# Mutating a minibinder against a Ruminococcus DUF3006 family protein

Target, the DUF3006 family protein: MTIIDRFEGKYAVLETENGMKNVLRDMLPEEAREGDVVELKNGAYTINKKAAEKRRRELREKLKKLQKEN

Starting binder, 77 residues: SKLSKETMLRIVLEAAQEFERKIAPGGISERDKKALKATKDLARSGRLDDAFAAVDAMSKRGLAIMIEFIGRRIRAQ

Structure prediction before any mutation:
């Protein structure tokens, strides 16, 4: 799973399973935003909105457990 | 057993400080910079639920890291 962490000038900083990686912003869809989940398929990045929503939901559930069960 | 509000406030504050020491030097988004500042300020003010809401506002990466830092500290109590 690859997530857009932030933009720095011409580059997007991606968080990958193997660490942080810089790619040119032009390699990403124009609508890409910080926090989006992206997939590299056939040399092109696409946004996976479903994966992003699922991961956000899972993390929020974990945080709520820490808050309410402790 | 359930931790006191004061203990949870300290845990959240210390997790945010660890994030700043260990993660922030490698670069973090402006979203996460703002959320970390808010988390610390709210925790110092005794506003535990608001501090958790500030953590929830972080990026997915930042949120995952803070969950780990907070969880580890809770388990160490």
């Amino acid at each position: 799973m690859t997530i857009i962490d932030r933009f720095e000038g011409k580059y997007a900083v991606l968080e990958t399973e193997n660490g942080m990686k810089n790619v040119l912003r032009d390699m990403l869809p124009e609508e890409a935003r910080e926090g989006d989940v992206v997939e590299l398929k056939n040399g092109a990045y696409t946004i996976n909105k479903k994966a992003a929503e699922k991961r956000r939901r899972e993390l929020r559930e974990k945080l709520k457990k820490l808050q309410k069960e402790n | 057993s359930k931790l006191s509000k004061e203990t949870m406030l300290r845990i959240v504050l210390e997790a945010a400080q660890e994030f700043e020491r260990k993660i922030a030097p490698g670069g973090i988004s402006e979203r996460d910079k703002k959320a970390l500042k808010a988390t610390k300020d709210l925790a110092r003010s005794g506003r535990l639920d608001d501090a958790f809401a500030a953590v929830d506002a972080m990026s997915k990466r930042g949120l995952a890291i803070m969950i780990e830092f907070i969880g580890r500290r809770i388990r160490a109590q």

The site centered on a target helix carrying hydrophobic Leu59, Leu63 and Leu66, basic Arg55, Arg56 and Arg60, and polar Gln67. It extended to terminal Asn70 and to strands bearing Asp5, Arg6 and Glu15. The binder engaged it mainly through helices 3 and 4.

All structures and binding outcomes here were predicted by computation, and none was measured. Each candidate mutated the binder, starting from the best design so far, and was compared with that design.

## 1. p.Phe52Asp

The mutation p.Phe52Asp was computed to be strongly unfavorable. Phe52, in binder helix 3, had rested against target Leu63 and Gln67, and the mutant could not be placed reliably. Trading that ring for a short carboxylate probably removed important hydrophobic packing.

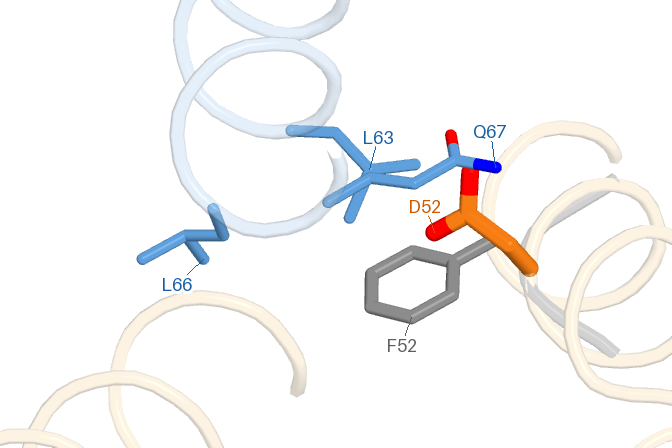
Binder p.Phe52Asp on the earlier pose near target Leu63, Leu66 and Gln67, with the old side chain gray, the new one orange and target residues blue. Each close-up shows one of several predicted models, with close polar atoms joined by dashes; the discussion ignores those that don't recur across predictions.

## 2. p.Gly27Gln

In a binder loop, p.Gly27Gln was computed to be unfavorable. The backbone hydrogen bonds from binder Gly26 and Gly27 to target Arg6 disappeared, and glutamine found no lasting partner. Glycine may have allowed the loop shape those bonds required.

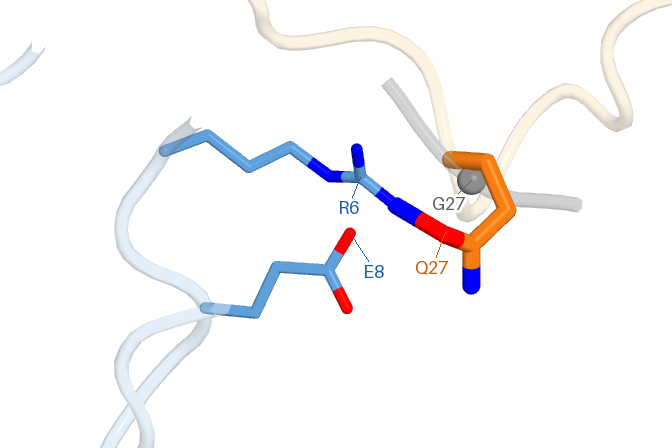
Binder p.Gly27Gln with target Arg6 and Glu8.

## 3. p.Arg31Tyr + p.Ala64Met + p.Ile74Leu

Together, these mutations were computed to be strongly unfavorable, and no dependable complex emerged. Binder Arg31, in helix 2, had sat near the like-charged target Arg56. In binder helix 4, Ala64 had touched target Leu59, and Ile74 target Leu66 and Asn70. No single mutation could be blamed.

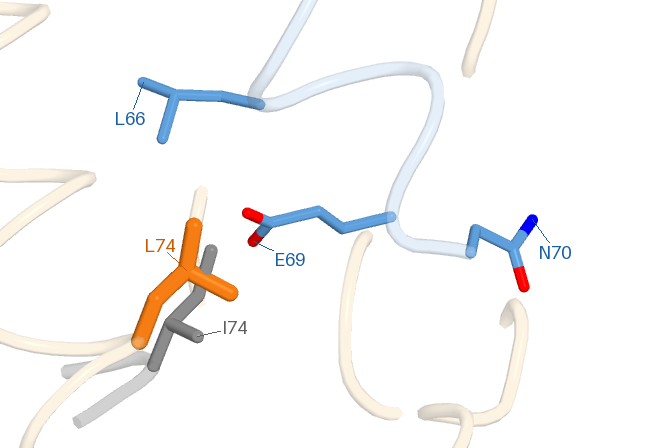
Binder p.Ile74Leu with target Leu66, Glu69 and Asn70.

## 4. p.Met66Ala

The computed effect of p.Met66Ala was strongly unfavorable, leaving the binder's placement uncertain. Met66, in binder helix 4, had made no consistent target contact, so the interface did not explain this. It may have supported the binder's own fold.

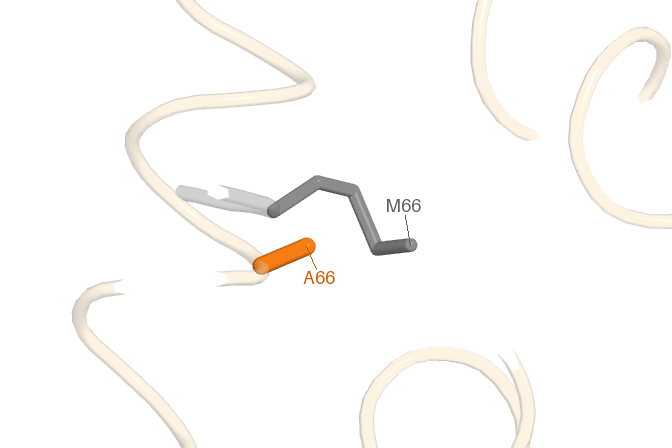
Binder p.Met66Ala on the earlier pose, with no target residue close enough to draw.

## 5. p.Met58Gly

The loop mutation p.Met58Gly was computed to be neutral and was not kept. Binder residue 58 hydrogen-bonded to target Arg56 through its backbone both before and after, suggesting that the side chain mattered little.

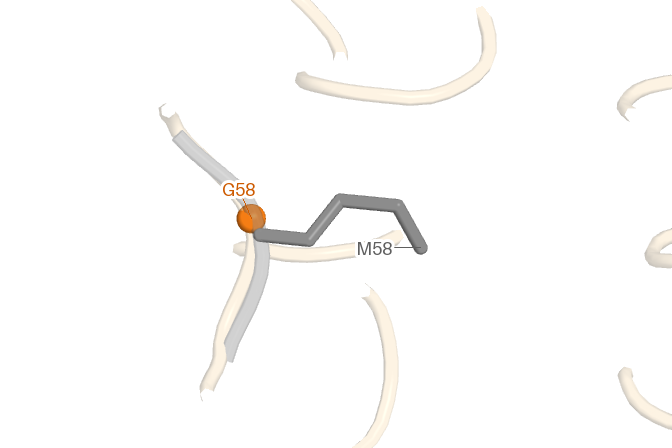
Binder p.Met58Gly, with no target residue in drawing range.

## 6. p.Lys60Glu

At the start of binder helix 4, p.Lys60Glu was computed to be favorable and was carried forward. Lysine had hydrogen-bonded to the backbone of target Gly35 and lain against target Ala52, Arg55, Arg56 and Leu59, placing a positive charge beside Arg56. Glutamate kept the Arg56 and Leu59 packing and formed a salt bridge with Arg56, so relief of repulsion plausibly helped.

Elsewhere, the backbone of binder Leu3 gained hydrogen bonds to target Glu69 and Asn70, and binder Leu48 reached Asn70. Binder Gly26 lost its bond to target Arg6, and binder Ile74 left target Asn70.

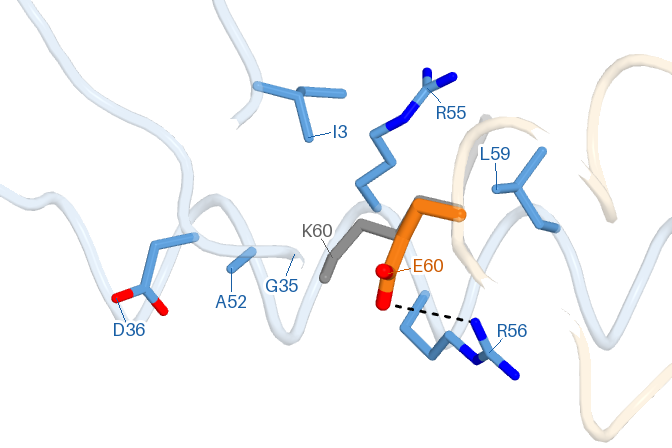
Binder p.Lys60Glu with target residues including Gly35, Arg55, Arg56 and Leu59.

## 7. p.Met8Leu + p.Ser29Glu + p.Gly71Phe

This candidate was computed to be highly unfavorable and had no trustworthy bound arrangement. Binder Met8, in helix 1, had contacted target Asn70. Binder loop residue Ser29 had grazed target Asp5, Arg6 and Glu34, and binder Gly71 had skimmed target Leu66. Charge repulsion at 29 or crowding at 71 was possible, but neither was isolated.

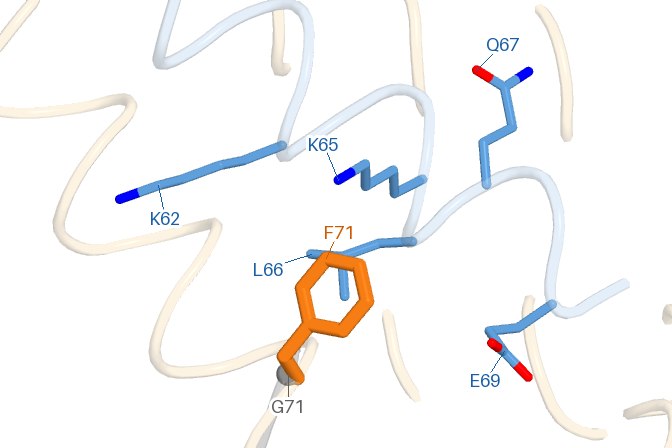
Binder p.Gly71Phe on the earlier pose, near target Lys62, Leu66 and Glu69.

## 8. p.Leu42Ala

With p.Leu42Ala, computed binding was essentially unchanged, and the mutation was not adopted. Neither side chain at this position in binder helix 2 engaged the target consistently.

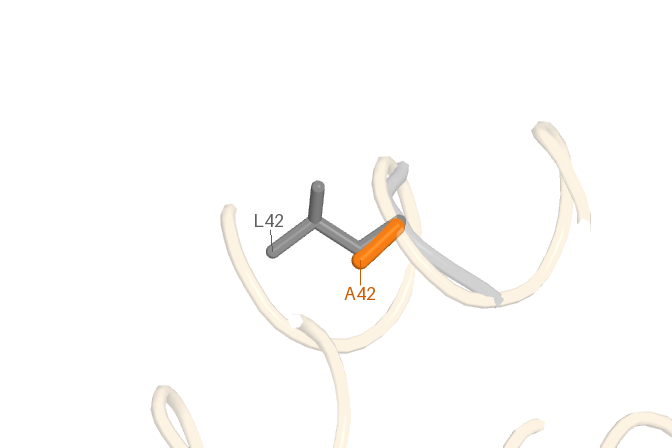
Binder p.Leu42Ala, with no target residue near enough to show.

## 9. p.Phe52Thr

The mutation p.Phe52Thr was computed to be strongly unfavorable. Binder Phe52 had by now covered target Leu63, Leu66 and Gln67, whereas threonine gave no credible complex. Since threonine is uncharged, loss of the large ring seemed the problem it shared with aspartate.

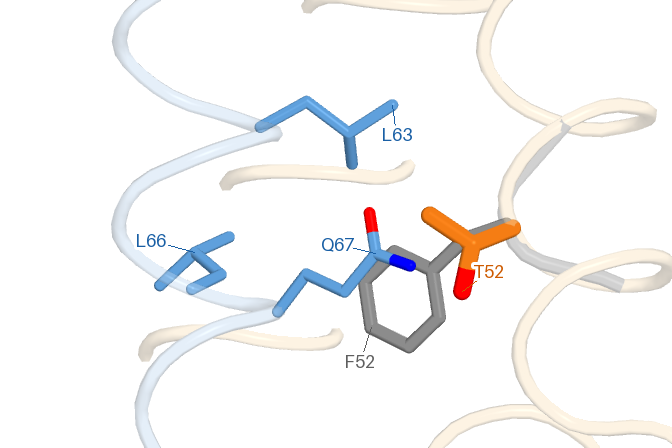
Binder p.Phe52Thr on the earlier pose, with target Leu63, Leu66 and Gln67.

## 10. p.Glu60Asp

Shortening the acid with p.Glu60Asp was computed to be neutral, so glutamate stayed. Aspartate no longer packed against target Arg56 but preserved that salt bridge and the contact with target Leu59. Either length apparently sufficed.

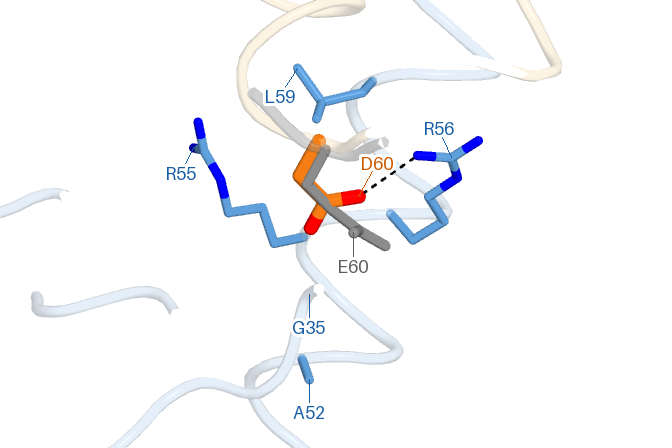
Binder p.Glu60Asp with target Gly35, Ala52, Arg55, Arg56 and Leu59.

## 11. p.Gly71Met

In binder helix 4, p.Gly71Met was computed to be unfavorable. Methionine packed against target Leu66, which glycine had only brushed, but binder Leu3 and Leu48 lost their contacts with the target's terminal Glu69 and Asn70 segment. The added bulk may have displaced that segment.

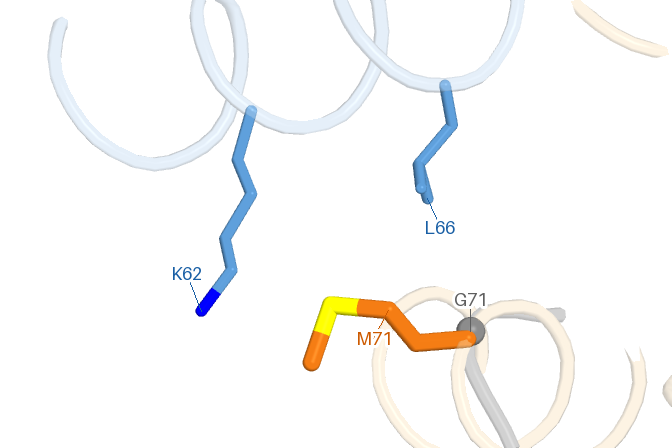
Binder p.Gly71Met with target Lys62 and Leu66.

## 12. p.Leu63Val

The computed outcome of p.Leu63Val was unfavorable. Binder Leu63, in helix 4, had nestled against target Leu59 and Leu63, which valine scarcely reached, probably because it is shorter. The contacts of binder Leu3 and Leu48 with the target's terminus also vanished.

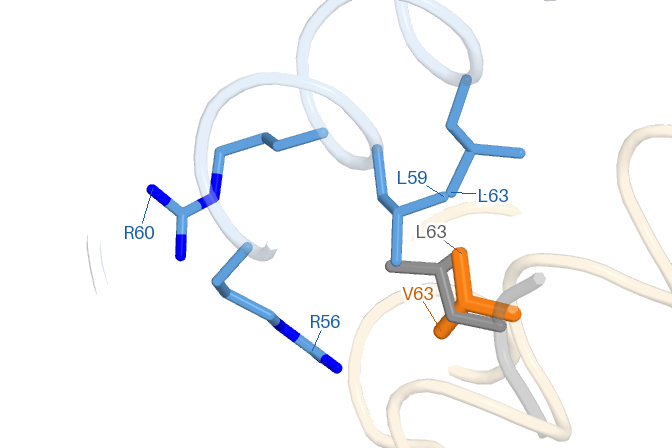
Binder p.Leu63Val with target Arg56, Leu59, Arg60 and Leu63.

## 13. p.Leu3Pro + p.Leu48Tyr + p.Ile67Trp

This combination was computed to be strongly unfavorable, with no reliable placement. Binder Leu3 and Leu48 had held the target's terminus, while binder Ile67 had fitted among target Leu59, Lys62, Leu63 and Leu66. Proline lacks a backbone NH and the aromatics could have crowded the interface, but their separate effects remained unknown.

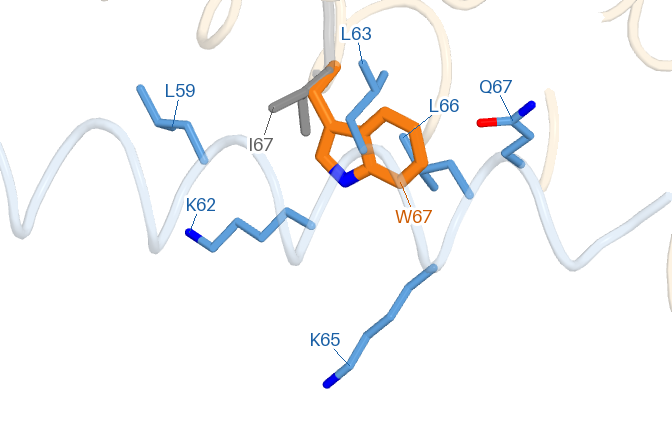
Binder p.Ile67Trp on the earlier pose, near target Leu59, Lys62, Leu63 and Leu66.

## 14. p.Glu60Asp + p.Leu63Phe + p.Ile67Val

These helix 4 mutations were computed to be highly unfavorable. Binder Asp60 kept the salt bridge to target Arg56, and binder Phe63 extended its packing to target Arg56 and Arg60. Binder Val67, however, lost target Leu59 and Leu66, and binder Leu3 and Met8 released the target's terminus. Aspartate alone had been neutral, so suspicion fell on the other two mutations.

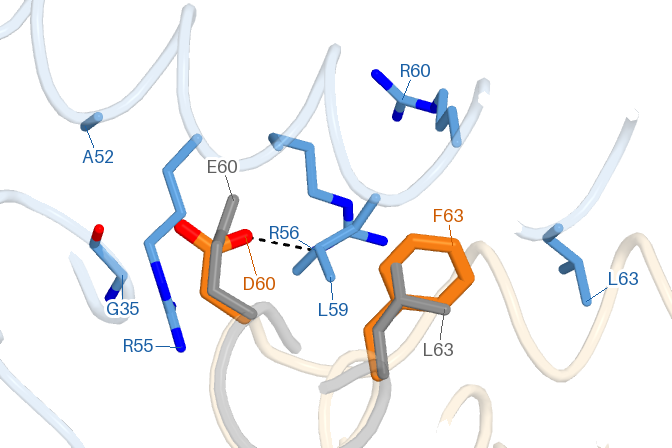
Binder p.Glu60Asp + p.Leu63Phe with target residues including Gly35, Arg56, Leu59, Arg60 and Leu63.

## 15. p.Leu42Ala + p.Ser45Ala + p.Glu60Leu

This candidate was computed to be strongly favorable, and all three mutations were carried forward. Binder Leu60 gave up the salt bridge and the contact with target Leu59, lying instead against target Ile3, Arg55 and Arg56. Binder Leu63 lost touch with target Leu63, and binder positions 42 and 45 still lacked stable target contacts.

Leucine may have suited target Ile3 and the aliphatic stems of the arginines while, like the acids, avoiding lysine's repulsion. Still, p.Ser45Ala could have stabilized binder helix 2, and only the neutral p.Leu42Ala had been tested alone, so the gain belonged to the combination.

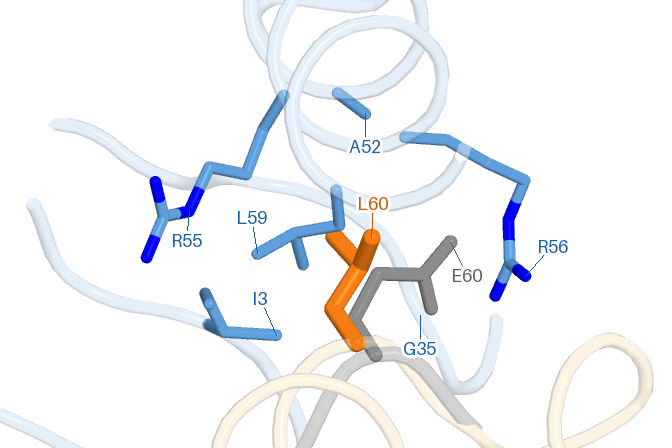
Binder p.Glu60Leu with target residues including Ile3, Arg55 and Arg56.

## 16. p.Phe52Gln

The mutation p.Phe52Gln was computed to be unfavorable. Glutamine touched and hydrogen-bonded to target Gln67 but lost target Leu63 and Leu66, and the hydrogen bonds of binder Leu3 disappeared too. The new polar bond apparently could not replace the ring's packing.

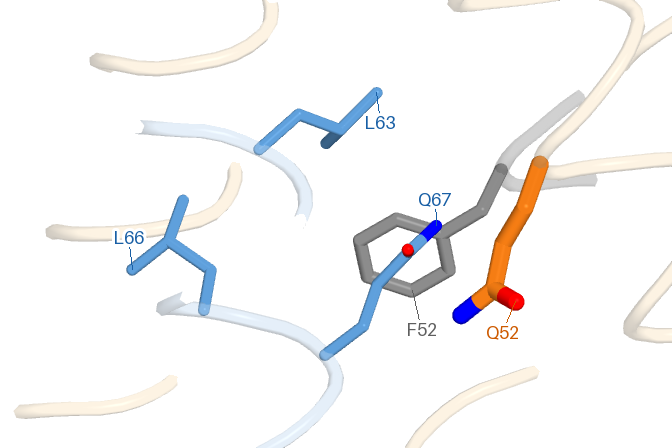
Binder p.Phe52Gln with target Leu63, Leu66 and Gln67.

## 17. p.Asp56Glu + p.Ala64Phe + p.Ile67Val

Combined, these mutations were computed to be strongly unfavorable. Binder Glu56, in helix 3, kept the salt bridge to target Arg60 and added one to target Lys64. Binder Phe64 still touched target Leu59, but binder Val67 no longer did. Poorer fit around that leucine was plausible, although no mutation was isolated.

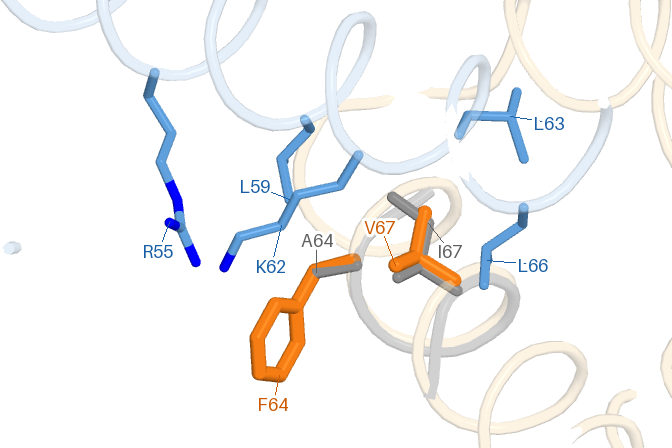
Binder p.Ala64Phe + p.Ile67Val with target Arg55, Leu59, Lys62, Leu63 and Leu66.

## The final design and what the target wants

Candidate 15 was the overall best, with predicted binding far better than at the start. Its net changes were p.Leu42Ala + p.Ser45Ala + p.Lys60Leu.

Final binder: SKLSKETMLRIVLEAAQEFERKIAPGGISERDKKALKATKDAARAGRLDDAFAAVDAMSLRGLAIMIEFIGRRIRAQ

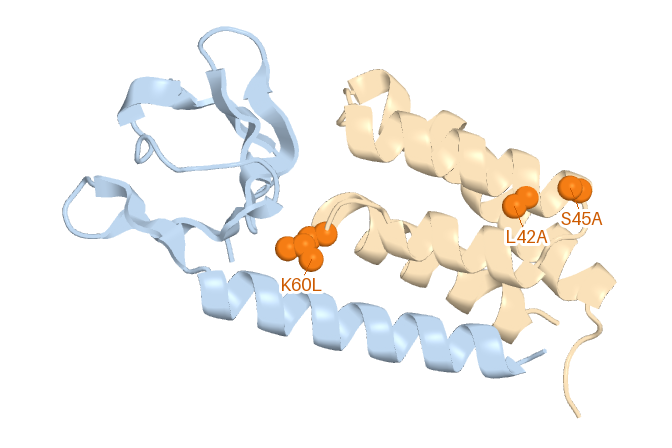
The final complex, with the target pale blue, the binder pale orange and side chains differing from the start as orange spheres.

The predictions favored hydrophobic cover for target Leu59, Leu63 and Leu66, supplied by the binder's aromatic Phe52 and aliphatic Leu63 and Ile67, though Ile67 was only changed in combinations. At binder position 60, beside target Arg56, they preferred an acid to lysine, and leucine did best when accompanied by Ala42 and Ala45.

Around that core, the modelled interface used salt bridges from binder Asp56 to target Arg60 and from binder Arg61 to target Asp5, plus backbone hydrogen bonds from binder Leu3, Gly27 and Met58. Within the binder, the predictions argued against polar residues at 52, valine at 63, added bulk at Gly27 or Gly71, and trimming Met66, despite its lack of lasting target contact.